User: What is the target, and where does the binder sit?

Target: MASATSENTSSTKNEAQTVLSERSLKAEQRGMEIMDDMQYARLALFSGDTGAADKLINRAEDLLKSDDKTWETVVRKDKKTPQEGDVYIIINSSLMLSEDFTVTPEKQKAIDEANKKLDKGDKKGAIDVLHLAGIDISETQWLMPLKQTQKKVNSAQKLMSEGKYYEANLALKGAEDGVITDTVSLNEGD

Starting binder: RRVIVINIPGFADDEDLLIIAIRSMLKFLDHIRRTGSDDAEELLRRLQAELQAEIEEYRRRRR

Predicted structure:
Amino acid sequence: MASATSENTSSTKNEAQTVLSERSLKAEQRGMEIMDDMQYARLALFSGDTGAADKLINRAEDLLKSDDKTWETVVRKDKKTPQEGDVYIIINSSLMLSEDFTVTPEKQKAIDEANKKLDKGDKKGAIDVLHLAGIDISETQWLMPLKQTQKKVNSAQKLMSEGKYYEANLALKGAEDGVITDTVSLNEGD
Amino acid sequence: RRVIVINIPGFADDEDLLIIAIRSMLKFLDHIRRTGSDDAEELLRRLQAELQAEIEEYRRRRR
């Protein structure tokens, strides 16, 4: 596909978009690593390996404390509203396609037209054509409440230092349970 | 109705990456049309691997 013919290029816009995209990817990877550390810490506590759990909880806390610009650029104030004074961080993203998996001439025409629009970079047009043919695309994002997660991990650290491993496990579960999803249909975005 | 889910870390602010992902989903639908749905799970796995490779190439070129 030879889409390079439209070239334009605002090299400056592309560079800014590239920096934002890299920071967004790093933030999602960090958030998923934090959730993995908490999950594995809970497994370690179930196994009685409190030393491994302590290391994982401390690493999760270190990742949460990072003050680099990655957190600053991925705070999503326009998503579902968290508790006052908190913000949601996107820690995972997926696309969902919904349809009945039957193929008709009408769907095939829509798919062909959508591909042509995508070749031109016309995402909205492609999504609209697909929607009219019964093919719906939506985006789901997993949102971690930053401050609430920090509080729960700090609480787990304190409880670990007091030998209260069951309560530490509950604090970590509370942090995991704070993650919510937000699903938005792409054909509704004007 | 059935739902196809493709995990794409870091696509939230990247419209070009979203276009790549949508094209991959349309390829999956086209493969289902040609082969039926009997092997849809294996087809989805293969297309997800191809999508992941394409995303890595896109990111490499941009850097």

Advisor: The target is an Escherichia coli protein. Its site combines a strand around S93 to E99, a helical face including I111, L118 and K123, and another helix bearing L25. The 63-residue minibinder pairs its strand with the target's and lays two helices alongside. All structures and outcomes here are predictions, with no measured affinity behind them. The starting design is the reference until a candidate ranks better.

User: What does R23K do in the binder's first helix?

Advisor: It is predicted to be tolerated, ranking level with the reference, which stays. Like arginine, lysine lies against target L118 and forms a salt bridge with D119, so either long, positive side chain seems to serve.

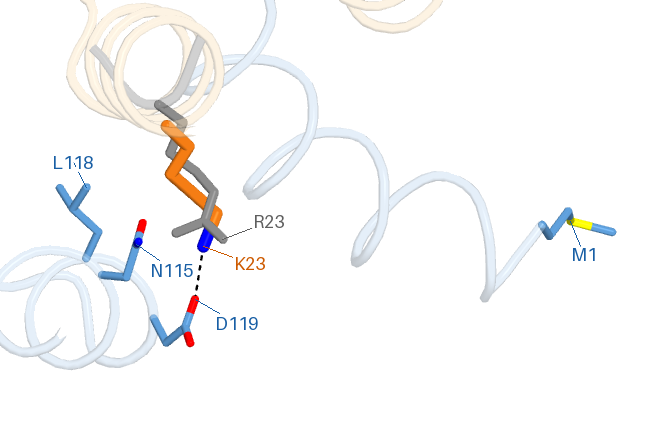
R23K beside target L118 and D119, with the old side chain gray, the new one orange and target residues blue. The close-ups each come from a single predicted structure, whose polar contacts are dashed; the description keeps to bonds found in a majority of the models.

User: And R33Y, further along that helix?

Advisor: This candidate ranks better and becomes the reference. Arginine rests against target V103 and Q108. Tyrosine keeps V103, reaches K107 and I111, and hydrogen-bonds to E99. Its ring probably covers this partly nonpolar patch well while offering a polar tip.

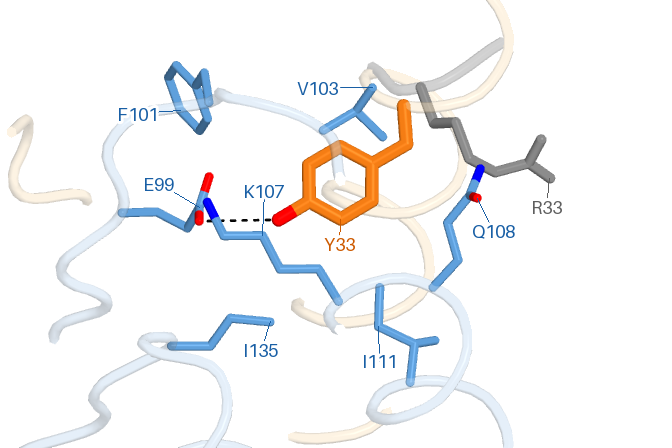
R33Y with target E99, V103, K107, Q108 and I111.

User: What about F11L, in the loop after the binder's strand?

Advisor: Computed binding goes up, so L11 joins Y33 in the reference. Phenylalanine spans target S93, S94, L95 and E139, whereas leucine touches only L95 and E139. A smaller nonpolar group may fit more comfortably, though the contacts alone don't explain the gain.

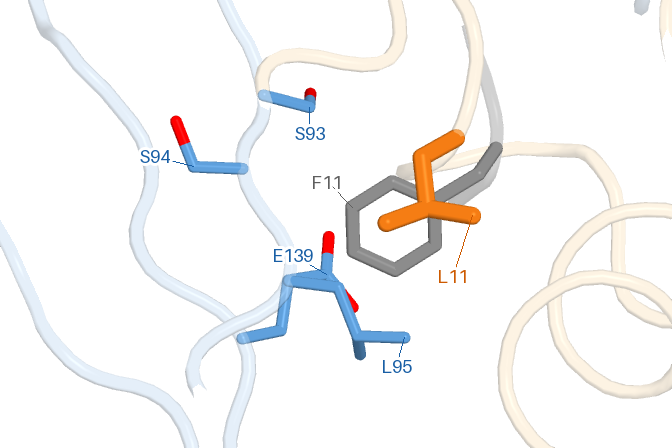
F11L with target S93, S94, L95 and E139.

User: How does L26Q fare in the first helix?

Advisor: It underperforms in silico and is dropped. Leucine sits against target I111 and L130, and glutamine gives up both for a hydrogen bond to Q108. That appears to be poor compensation for the lost hydrophobic contact.

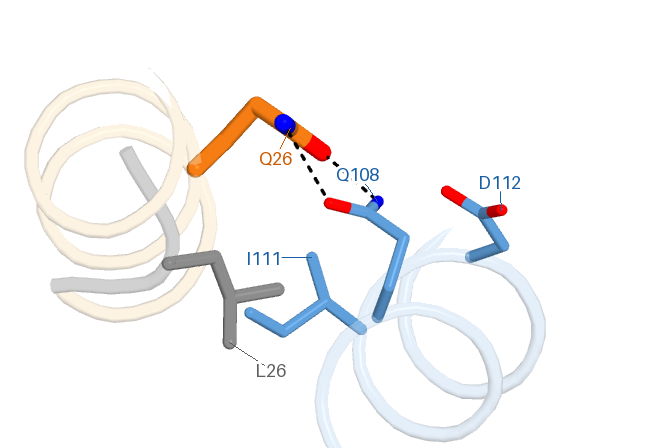
L26Q near target Q108 and I111, with the old binder laid onto the new pose.

User: What happens with L11H?

Advisor: The candidate ranks worse, so leucine stays. Histidine retains target L95 and E139, adds S93 and S94, and hydrogen-bonds to E139. Despite these additions, a polar ring may be a poorer neighbor for L95.

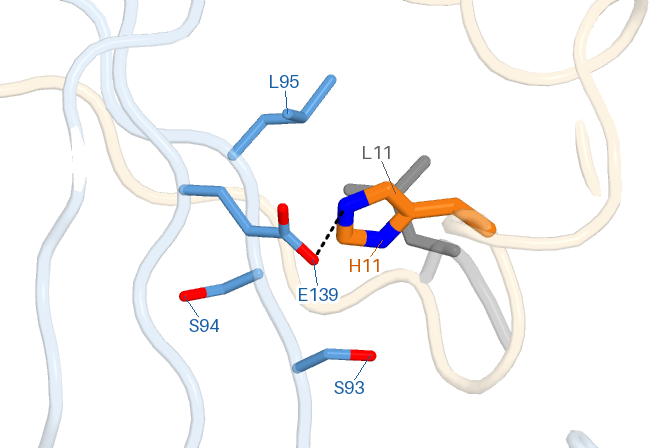
L11H with target S93, S94, L95 and E139.

User: And L11N?

Advisor: Computed binding goes down, and the reference stands. Asparagine loses leucine's contacts with target L95 and E139 and only grazes S24, E28, T73 and S93. The short amide seems unable to replace a nonpolar group here.

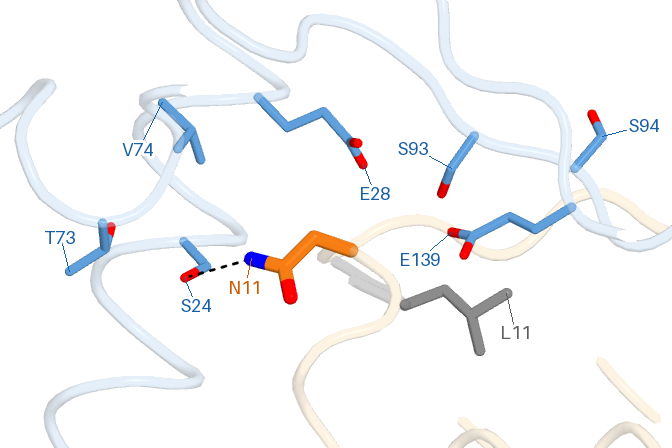
L11N with target S24, E28, T73, S93 and E139.

User: What does R62K do in the binder's second helix?

Advisor: It ranks on a par with the reference and isn't carried forward. Arginine only brushes the target around T18, while lysine settles against that residue. This position near the binder's end seems indifferent to the swap.

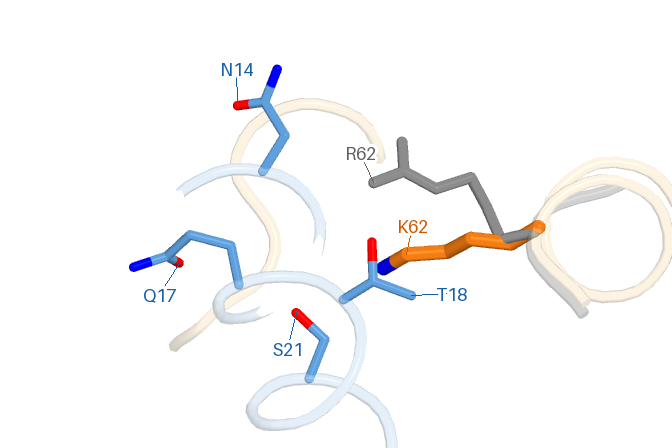
R62K near target N14, Q17, T18 and S21.

User: And R59N, in the same helix?

Advisor: This edit is predicted to be damaging, so arginine remains. It leans on target L25, whereas asparagine finds no lasting partner. Arginine's long hydrocarbon stem probably supplies nonpolar contact that the shorter residue cannot.

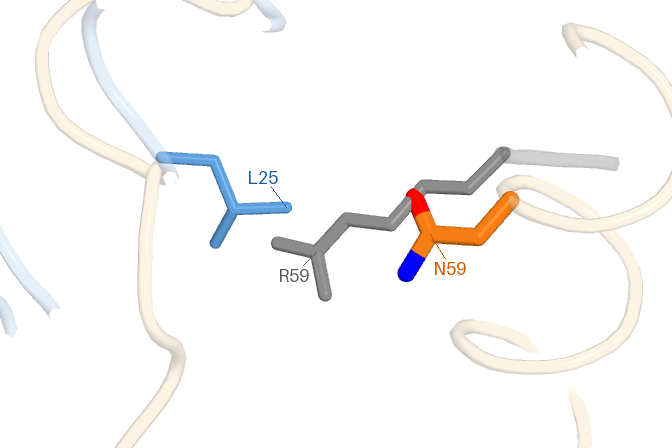
R59N beside target L25.

User: How about L18E, in the first helix?

Advisor: It outperforms the reference in silico and is carried forward with L11 and Y33. Glutamate keeps leucine's contacts with target K123 and L186 and adds a salt bridge to K123, while binder E15 loses its own bridge to that lysine. The new pairing plausibly outweighs both this loss and the nearby negative charge of target E139.

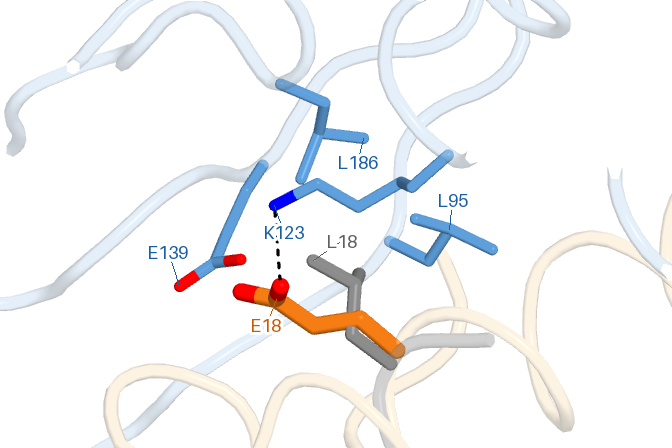
L18E with target L95, K123, E139 and L186.

User: What comes of G10Y in the binder's loop?

Advisor: It ranks far worse and is discarded. The backbone hydrogen bond to target E28 survives, and tyrosine adds contact with L25, E28 and Q29. However, binder L11, E18 and I22 lose touch with target S94, L186 and L95, respectively. The loop may need glycine's small size or backbone freedom.

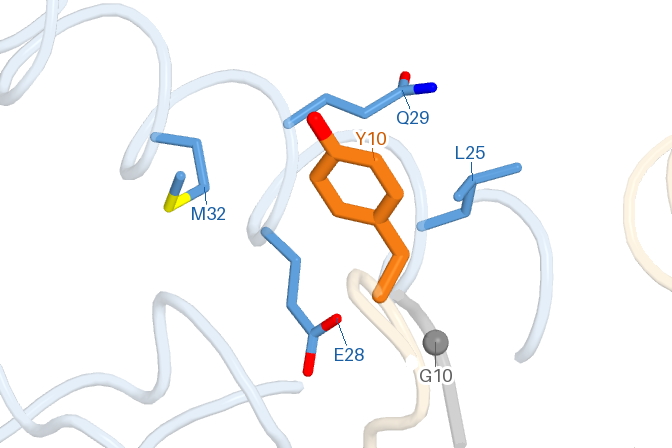
G10Y with target L25, E28 and Q29.

User: And L11Q?

Advisor: The candidate underperforms in silico, leaving the reference in place. Leucine now touches target S94, L95 and E139. Glutamine keeps only L95 and hydrogen-bonds to S93, while binder I8 loses its backbone pairing with S93. Taken together, the variants suggest that position 11 prefers a medium-sized nonpolar side chain.

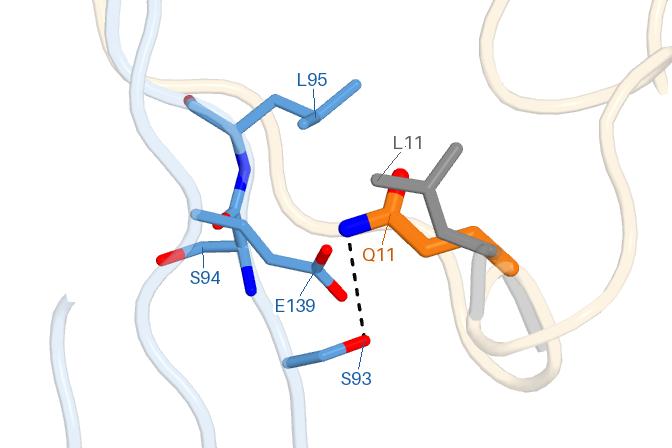
L11Q with target S93, S94, L95 and E139.

User: What does L26F do?

Advisor: Computed binding goes down, so L26 is retained. Phenylalanine keeps target I111 and L130 and extends to A114, N115, L118, A126 and I137, but binder E15 and E18 no longer rest against target K123. The ring may shift the helix. Since glutamine also loses, both size and hydrophobicity seem to matter.

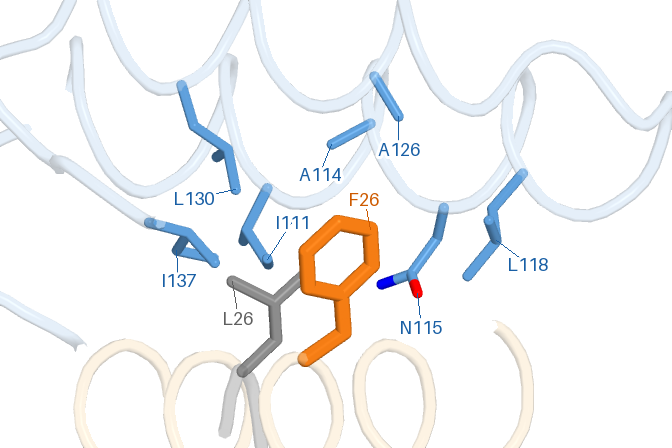
L26F with target I111, A114, L118, L130 and I137.

User: How does R59S compare?

Advisor: It is predicted to be severely damaging, and the reference holds. Serine scarcely reaches target L25, where arginine rests, and binder E15 and I19 also lose contact with target K123. As with asparagine, the side chain is probably too short.

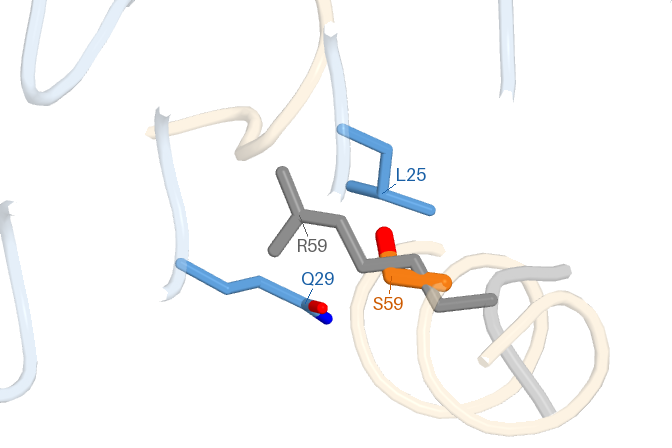
R59S near target L25 and Q29, with the old binder laid onto the new pose.

User: What about L29H, in the first helix?

Advisor: This candidate ranks worse and is set aside. Leucine nestles among target L97, E99, F101, I111 and I135. Histidine keeps only E99 and I111, and it hydrogen-bonds to E99 while binder Y33 loses that bond. A polar ring seems ill suited to this largely hydrophobic pocket.

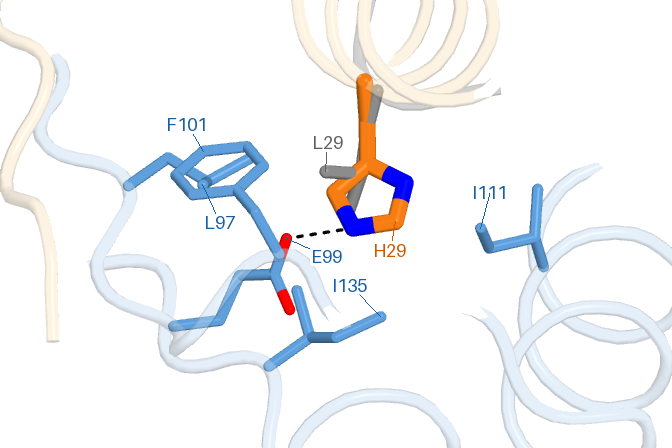
L29H with target L97, E99, F101, I111 and I135.

User: And I32V, a turn further on?

Advisor: It is predicted to be tolerated, with no clear change, so the reference keeps isoleucine. The shorter valine loses isoleucine's contact with target F101, which suggests that this contact contributes little.

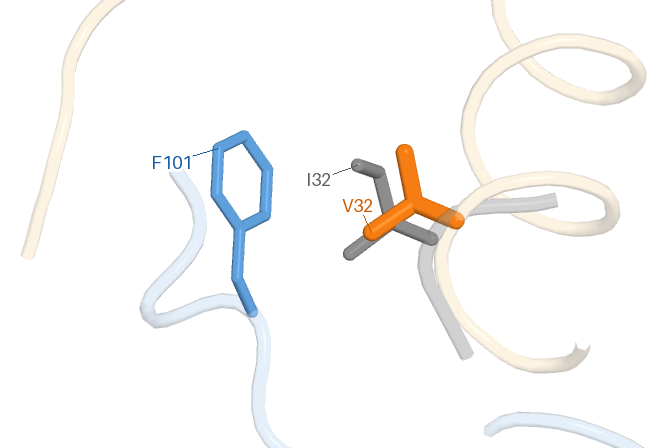
I32V beside target F101.

User: What does I22Y do in that helix?

Advisor: Computed binding goes down, and I22 stays. Isoleucine touches target L95, L118, K123, I127, I137 and L186. Tyrosine keeps all but L186 and hydrogen-bonds to E139, while binder E18 also loses L186. The larger side chain may crowd an already well-filled pocket.

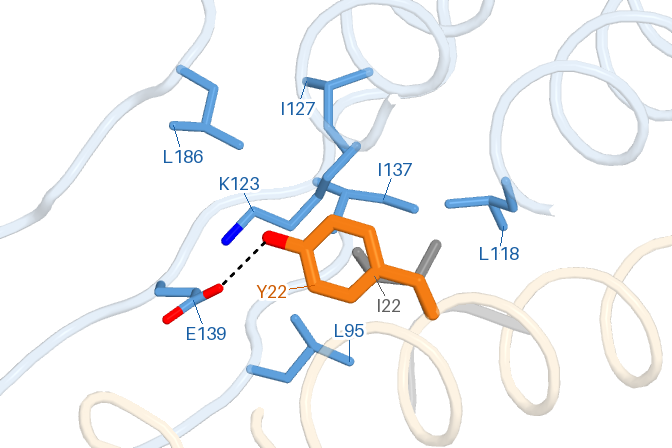
I22Y with target L95, L118, K123, I127, I137, E139 and L186.

User: Which design is best overall?

Advisor: The one carrying F11L+L18E+R33Y. It ranks far better than the start, and its interface is predicted with confidence.

Final binder: RRVIVINIPGLADDEDLEIIAIRSMLKFLDHIYRTGSDDAEELLRRLQAELQAEIEEYRRRRR

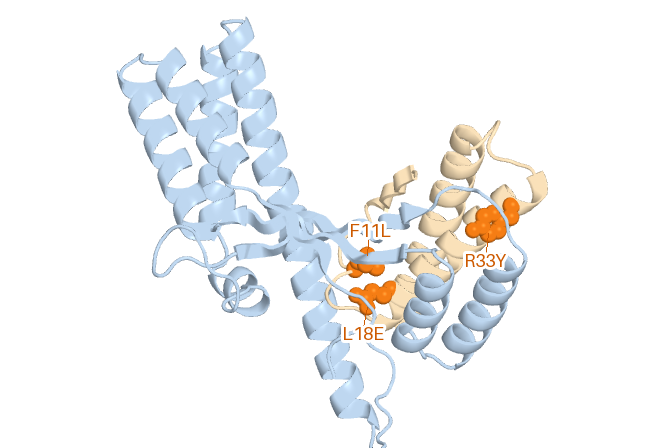
The final complex, with the target pale blue, the binder pale orange and the side chains that differ from the start as orange spheres.

User: So what does this target want from a binder?

Advisor: The predictions favor a hydrophobic helix face beside a paired strand. Binder R2, I4, I6 and I8 make backbone hydrogen bonds along target S93 to E99, though none of them is edited here. On the helix, binder I22, L26 and L29 supply aliphatic side chains to the surface formed by target L95, L97, I111, L118 and L130. In the binder's loop, glycine is preferred at 10 and leucine at 11.

Around that core, the favored binder residues are tyrosine at 33 for target E99 and I111, glutamate at 18 for target K123, and a long side chain such as arginine at 59 for target L25. Binder positions 23, 32 and 62 accept conservative swaps.

The predictions argue against polar residues at binder positions 11, 26 and 29, aromatic rings at 10, 11, 22 and 26, and short side chains at 59. Extra contacts or a new hydrogen bond do not by themselves raise computed binding, especially when neighboring contacts are lost.